# Fitting a nanobody to yeast transgelin

The target is transgelin from Saccharomyces cerevisiae: SYDKKADVTSLDEDLRQLRESKFSPEAIQNIKIWVYKSVLKEIAPPGDLLECLKDGTVLCKLANILYEADTGEANHISWKSSKMPFVQMDQISQFLSFSRKYGVPEDELFQTIDLFEKKDPAIVFQTLKSLSRYANKKHTDRFPVLGPQLSTKKPRPPVKSKPKHLQDGTGWSTFEYGYMKGASQATEGVVLGQRRDIV

The starting binder is a nanobody: QWQLVESGGGLVQAGGSLRLSCTASGFTVSDNPMAWYRQTAGNEREWVAFILRDGSTNYAKSVKGRFTISRDNAKNTVYLQMNSLKPEDTAVYYCATEGYDSDGEYREHWGQGTPVTVSS

Predicted complex (target, then binder):
């Protein structure tokens, strides 16, 4: 009885596991540094990144800084620290709406429950990674990209000139490991076709 | 000054329906997340349904499939359609929001509540 429904659920679980294998503890820490140090200019609090993001306030601050960089308008999204779930979820949804307009594709954009209920942590990280690439593209001198680190192959500096890397938010596949496992420590596979939405 | 006024409560038999209204003044309902809460005697208020700024909705497990939250921006009103009512739905129902008012102060705003009694 389970098995037929489990086929769909099993596929979702397989895709989720693939995304989770993409985000090592080091990769997650780099995302945390990007959010807090690189964009917000704040000291990152201790603890799990998803818990730090759960009330939506940090995400709203992040969106506001990116919006201000584009338009000059500060404080685009109003937010407040609140213990009420509807406020927290609303703040997350405001960030998602911003991110969609900013250019993050739907298949890289998390849903509110992926963060709030920890249904799919990896897609949250993917959204932030994606957002960093668009932010860097728009404001290269202000926002660094979160990209895969080039594997340190022996001839790193010269022969691999493309390495100067910085522009590269786009060259992932080659980079990383997810393709092959493991070049730097983060495995960055291409994750396609995820279901959006829904439930 | 922000105000929320609930209406539509009353006495209804189990299995029946009621539609609650929450009319806002001083702010626009689509600019703020809006929630319905309910409270039975001796207990804390519990959330029932939310409608967020982007229009998405969320429901407590106990009411999902029976209750529907919606809003009418032209009337600046949020509704709670309550179908298939059960005696355990008996409560005072409150509309709520949080946000920055025109003075720049962040505030929780609650209506006065509208009582709903579901008889068996």
């Amino acid at each position: 009885s389970y098995d037929k429904k489990a086929d769909v659920t099993s596929l979702d679980e397989d895709l989720r596991q693939l995304r989770e294998s993409k985000f090592s503890p080091e990769a997650i820490q780099n995302i945390k540094i990007w959010v807090y140090k690189s964009v917000l200019k704040e000291i990152a609090p201790p603890g799990d990144l998803l818990e730090c993001l759960k009330d939506g306030t940090v995400l709203c601050k992040l969106a506001n800084i990116l919006y201000e960089a584009d338009t000059g308008e500060a404080n685009h999204i109003s937010w407040k620290s609140s213990k009420m779930p509807f406020v927290q979820m609303d703040q997350i949804s405001q960030f998602l709406s911003f991110s969609r307009k900013y250019g993050v594709p739907e298949d890289e954009l998390f849903q509110t429950i992926d963060l709030f209920e920890k249904k799919d942590p990896a897609i949250v990280f993917q959204t932030l990674k994606s957002l960093s690439r668009y932010a860097n593209k728009k404001h290269t001198d202000r926002f660094p990209v979160l990209g895969p680190q080039l594997s340190t192959k022996k001839p790193r500096p010269p022969v691999k000139s493309k390495p100067k890397h910085l522009q590269d938010g786009t060259g992932w596949s080659t980079f990383e490991y997810g393709y092959m496992k493991g070049a730097s420590q983060a495995t960055e596979g291409v994750v396609l076709g995820q279901r959006r939405d829904i439930v | 000054q922000w105000q929320l006024v609930e209406s539509g409560g009353g006495l209804v038999q189990a299995g029946g329906s009621l539609r609650l209204s929450c009319t806002a003044s001083g702010f626009t309902v689509s600019d703020n997340p809006m929630a319905w809460y309910r409270q039975t005697a001796g207990n804390e208020r519990e959330w029932v349904a939310f409608i967020l700024r982007d229009g998405s909705t969320n429901y407590a497990k106990s009411v999902k499939g029976r209750f529907t939250i919606s809003r009418d921006n032209a009337k600046n009103t949020v509704y709670l359609q309550m179908n298939s009512l059960k005696p355990e739905d008996t409560a005072v129902y409150y509309c709520a929001t949080e946000g920055y008012d025109s003075d720049g102060e962040y505030r929780e705003h609650w209506g006065q509540g509208t009582p709903v009694t579901v008889s068996s």

The site centres on a helical stretch of the target, where hydrophobic P85, F86, V87 and M89 lie between loop residue M84 and acidic D90. Binder P33, A35, Y37 and F50 gather around target F86, while binder R53 forms a salt bridge with target D90. The nanobody's CDR3 loop reaches a neighbouring target loop carrying K80 and S82.

All structures and outcomes here are computed predictions, and none has been measured. Numbering runs sequentially along each chain and follows no antibody scheme. Each variant mutates the incumbent, the best binder so far, and is compared with it.

## Around target K80 and D90

Q: L52 in CDR2 rests against target D90, and Y106 in CDR3 against target K80. What does L52->I + Y106->W do?

A: The modelled interface improves, and both mutations are kept. I52 touches target M89 and D90, while W106 covers target W79, K80 and V87. Binder W47 gains target P85, although R53 loses its hydrogen bonding to target S78. The larger indole ring plausibly buries more surface, but neither mutation is tested alone.

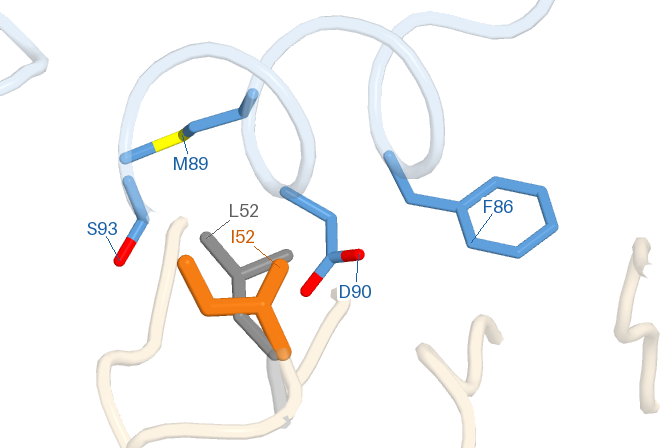
L52->I near target F86, M89, D90 and S93, with the old binder overlaid on the new pose, the old side chain gray, the new one orange and target residues blue. Here and below, any dashes link polar atoms that lie close in one sampled model; only those that persist from model to model count as bonds in the text.

Q: In CDR3, Y100 lies against target S78, while G104 has no lasting contact. How does Y100->N + G104->V fare?

A: This is a predicted loss, so the incumbent stays. Neither new residue holds onto the target, and binder Y37 and W47 lose target F86 and P85, respectively. Removing the ring may cost packing, or valine may restrict a loop that needs glycine's flexibility.

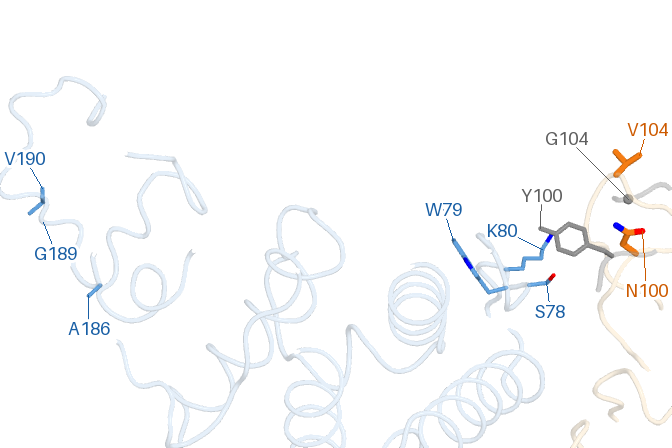
Y100->N + G104->V, shown with target S78, W79 and K80.

Q: Binder R53 pairs with target D90 and touches Q94. Binder E98, in CDR3, hydrogen-bonds to target S82 and touches V87. What follows from R53->L + E98->S?

A: The modelled interaction probably gets weaker, and the variant is dropped. L53 keeps the backbone hydrogen bond to target D90 but cannot form the salt bridge. S98 touches target F86 and makes no bond to S82. New contacts around target K181 to S184 apparently fail to compensate.

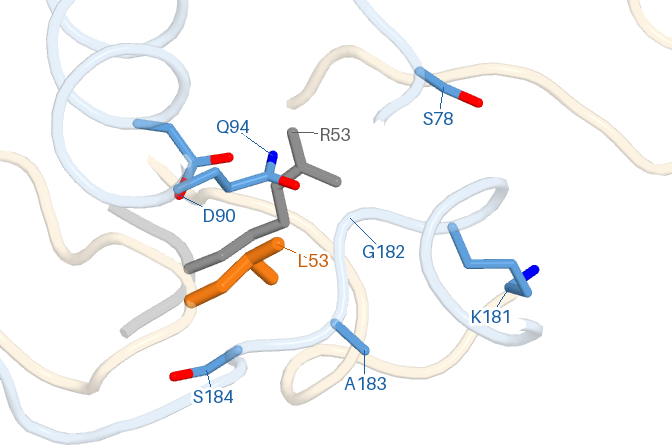
R53->L, shown with target D90, Q94 and K181 to S184.

Q: P33 in CDR1 sits against target F86 and D90. N58 in CDR2 touches target M89 and hydrogen-bonds to E117. What about P33->Y + N58->M?

A: The modelled interface deteriorates sharply, and the incumbent stands. The binder cannot be placed reliably, so its contacts offer no explanation. One possibility is that tyrosine is too bulky for proline's place beside target F86.

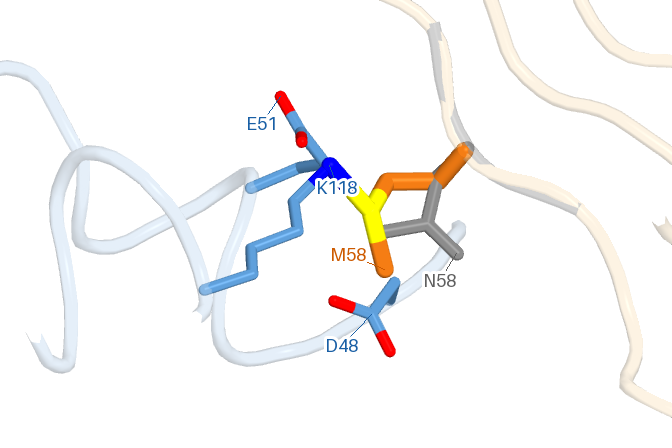
N58->M with target D48, E51 and K118, the old binder overlaid on the new pose.

Q: D54 in CDR2 hydrogen-bonds to target S93, and binder W106 covers target W79, K80 and V87. What does D54->N + W106->F do?

A: The pair is expected to reduce affinity and is discarded. N54 only grazes target S93, and F106 retains just target K80. Both the smaller ring and the lost hydrogen bond may contribute.

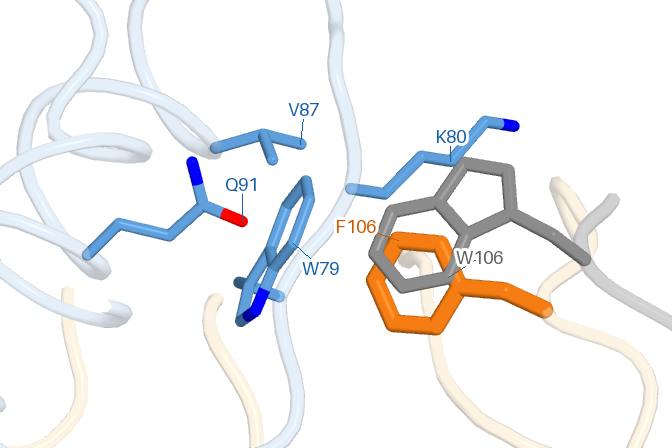
W106->F beside target W79, K80, V87 and Q91.

Q: T97 in CDR3 only brushes target F86, while binder W106 still spans target W79, K80 and V87. How does T97->Q + W106->Y compare?

A: The predicted loss is large, and neither mutation is kept. No dependable pose emerges. Because the starting binder accommodates Y106, suspicion falls on Q97 or the combination, perhaps through a distorted CDR3 base.

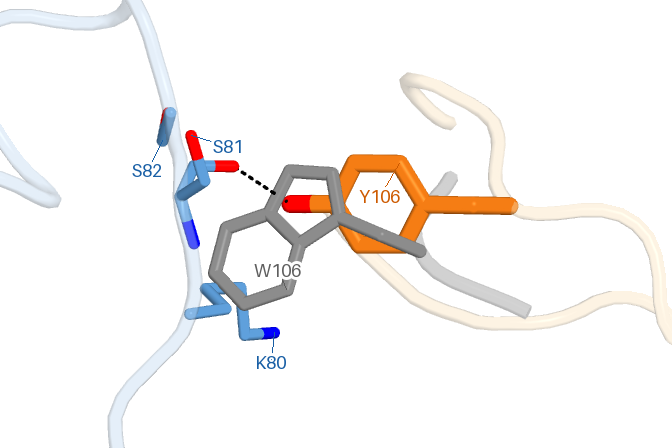
W106->Y with target K80, S81 and S82, the old binder overlaid on the new pose.

Q: Binder I52 touches target M89 and D90, next to the salt bridge made by binder R53. What happens with I52->H + R53->F?

A: The modelled interaction gets much weaker, leaving the incumbent in place. The pose is too uncertain to interpret. Adjacent rings may crowd the helix while depriving target D90 of its positive partner.

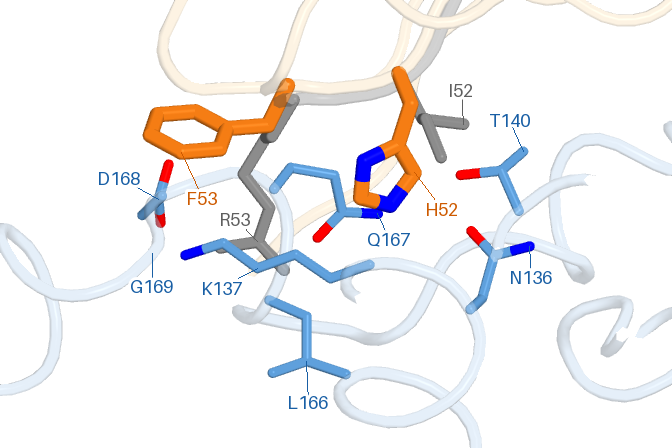
I52->H + R53->F with target N136, K137, T140 and L166 to G169, the old binder overlaid on the new pose.

## Along the helix from target F86 to S93

Q: Binder D54 hydrogen-bonds to target S93, and A96 in CDR3 just reaches target F86. What does D54->L + A96->L do?

A: It brings a predicted gain and becomes the incumbent. L54 lies against target S93, and L96 meets target M84 and F86. Leucine may fill hydrophobic space that alanine leaves open, though the two mutations' effects cannot be separated.

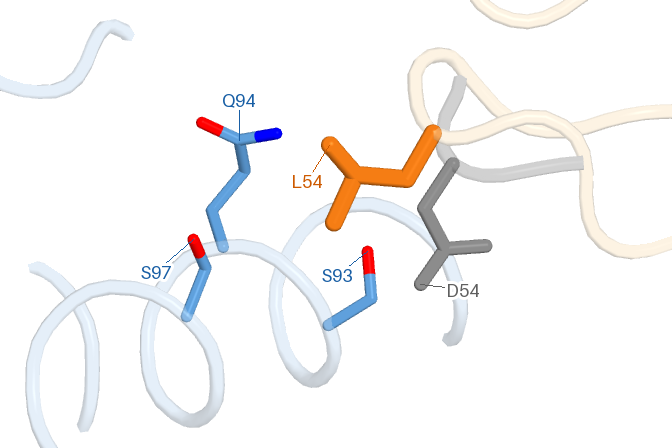
D54->L beside target S93, Q94 and S97.

Q: Binder L54 now touches target S93, while binder E98 bonds to target S82 and touches M84 and V87. How does L54->Y + E98->Y fare?

A: The modelled interface deteriorates, so both are dropped. Y54 reaches target Q94 and S97, and Y98 touches target F86 and V87 and hydrogen-bonds to D90. However, binder Y37, L96 and W106 lose target F86, M84 and V87, respectively. The rings may win their contacts by displacing established packing.

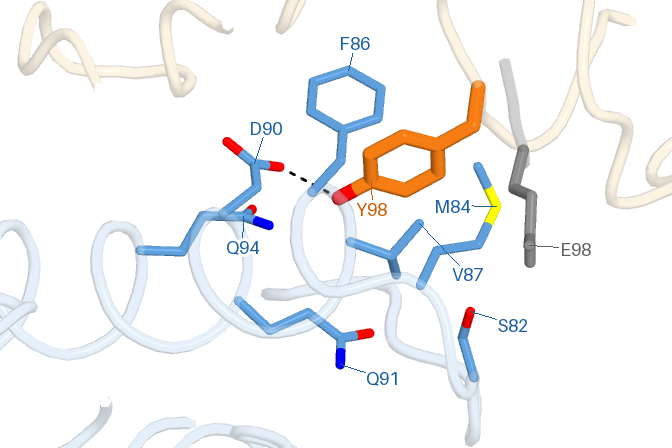
E98->Y among target M84, F86, V87 and D90.

Q: Binder L54 and E98 have those same starting contacts, and binder N58 now only skims target M89. What follows from L54->D + N58->Y + E98->M?

A: The combination is expected to enhance affinity and is carried forward. Y58 settles against target M89, M98 touches target K80, F86 and V87, and the restored D54 scarcely reaches target S93. Flexible, uncharged methionine plausibly suits this largely hydrophobic patch, while tyrosine offers target M89 a broad face.

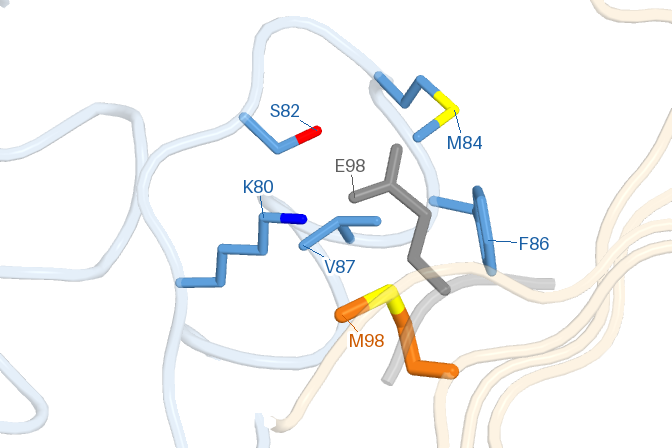
E98->M among target K80, S82, M84, F86 and V87.

## The CDR residues around target F86 and M89

Q: S30 in CDR1 makes no stable contact, and binder L96 rests on target F86. What does S30->G + L96->A do?

A: Predicted binding is essentially unchanged, and the incumbent stays. G30 remains free of the target, and A96 still touches target F86. New contacts, including a salt bridge from binder K64 to target D3, may offset a cost, or leucine may simply matter little.

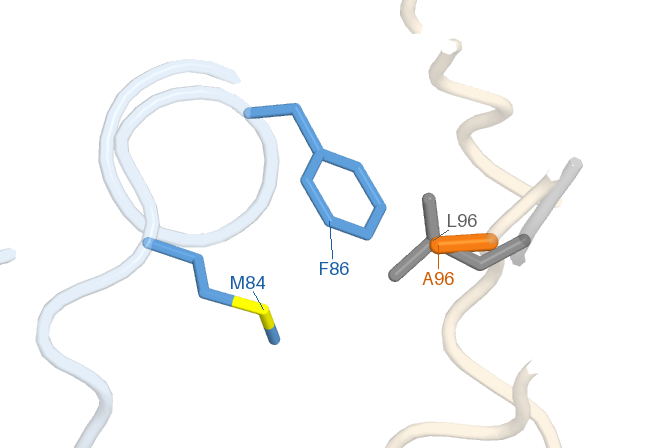
L96->A beside target M84 and F86.

Q: N32 in CDR1 also lacks a steady partner. With binder L96 on target F86, how does N32->H + L96->A compare?

A: A predicted loss is likely, and the variant is set aside. H32 finds no partner, and this time A96 only grazes target F86. Alanine's packing seems to depend on context, although histidine could also disturb CDR1.

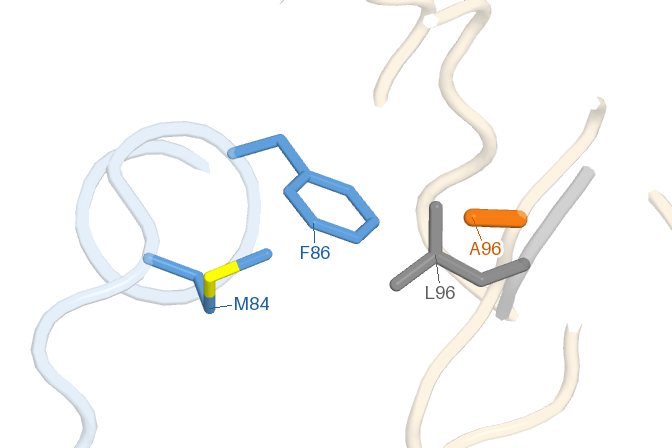
L96->A in this variant, shown with target M84 and F86.

Q: Binder P33 contacts target F86 and D90, and binder Y58 contacts target M89. What about P33->K + Y58->L?

A: Affinity is expected to fall steeply, so the incumbent remains. No trustworthy pose is found. Although lysine could in principle pair with target D90, this position may need compactness, consistent with the earlier tyrosine variant. Both variants also change position 58, which leaves the cause open.

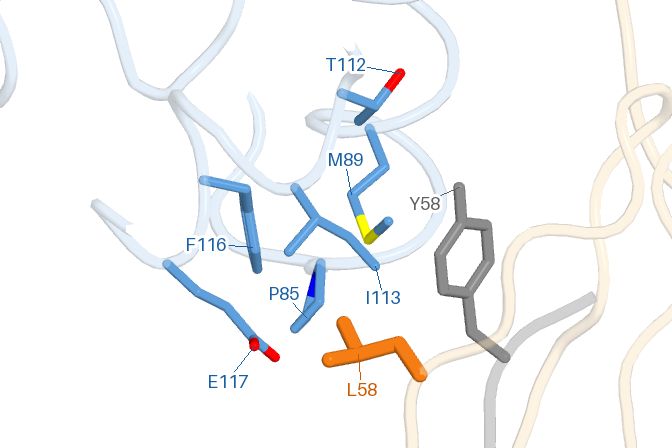
Y58->L, shown with target P85, M89, T112 and I113.

Q: Binder M98 touches target K80, F86 and V87, while D103 in CDR3 has no persistent contact. What does M98->E + D103->E do?

A: The modelled interface probably deteriorates, and neither mutation is adopted. E98 regains the hydrogen bond to target S82 and keeps V87, but gives up K80 and F86. Since E103 stays unengaged, the result suggests that hydrophobic packing at position 98 outweighs that bond.

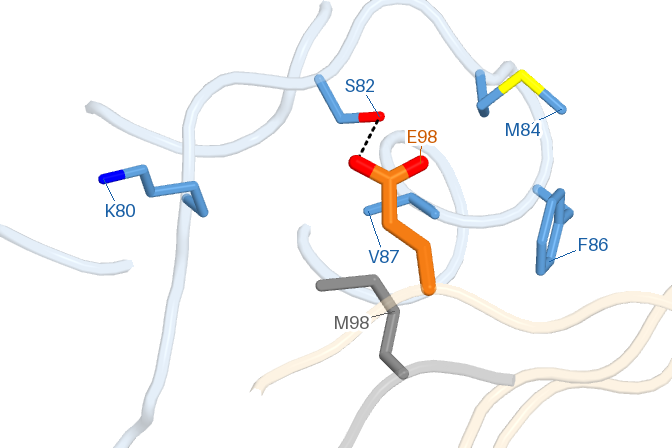
M98->E among target K80, S82, M84, F86 and V87.

Q: F50 in CDR2 lies against target P85, F86 and M89. Binder L96 touches target F86, and binder W106 now touches target S78 and W79. How does F50->Y + L96->Y + W106->Y fare?

A: The modelled interaction becomes far weaker, and the incumbent is retained. Without a reliable pose, the reason is conjecture: added bulk and hydroxyl groups may not fit the hydrophobic enclosure around target F86.

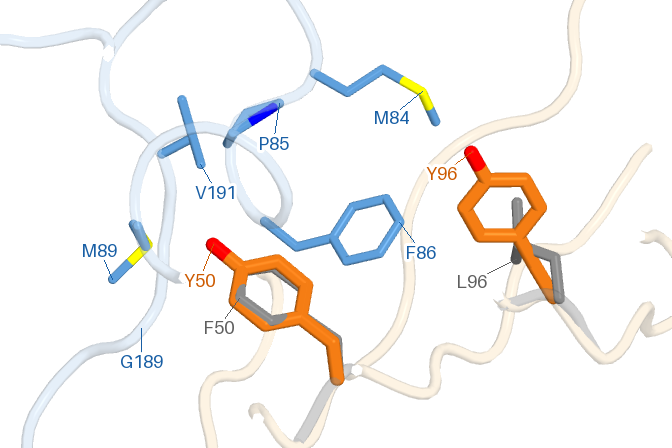
F50->Y + L96->Y with target M84, P85, F86 and M89, the old binder overlaid on the new pose.

## The whole interface

The best design carries L52->I + N58->Y + A96->L + E98->M + Y106->W. Its interface is confidently modelled, with a large predicted gain over the start.

Its sequence is: QWQLVESGGGLVQAGGSLRLSCTASGFTVSDNPMAWYRQTAGNEREWVAFIIRDGSTYYAKSVKGRFTISRDNAKNTVYLQMNSLKPEDTAVYYCLTMGYDSDGEWREHWGQGTPVTVSS

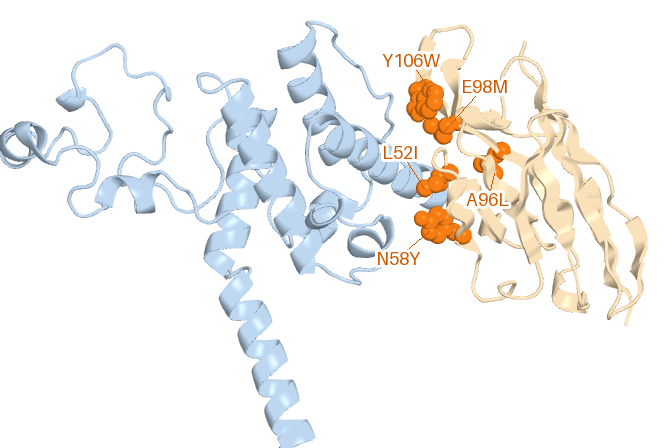
The final complex, with the target pale blue, the binder pale orange and side chains that differ from the start as orange spheres.

The predictions favor a close hydrophobic fit around target F86, built from compact binder P33 and A35, aromatic Y37 and F50, and flexible M98. Leucine suits binder position 96, although alanine is sometimes tolerated. At the edges, they favor binder Y58 against target M89 and a broad W106 beside target W79. For target D90, they favor aliphatic binder I52 alongside a salt bridge from positive R53. Binder position 54 shows no clear preference between aspartate and leucine.

The predictions disfavor variants that remove the salt bridge, shrink the rings at binder positions 100 or 106, or put tyrosine at positions 33, 50, 96 or 98 around target F86. Because every variant combines mutations, these preferences for individual positions remain inferences.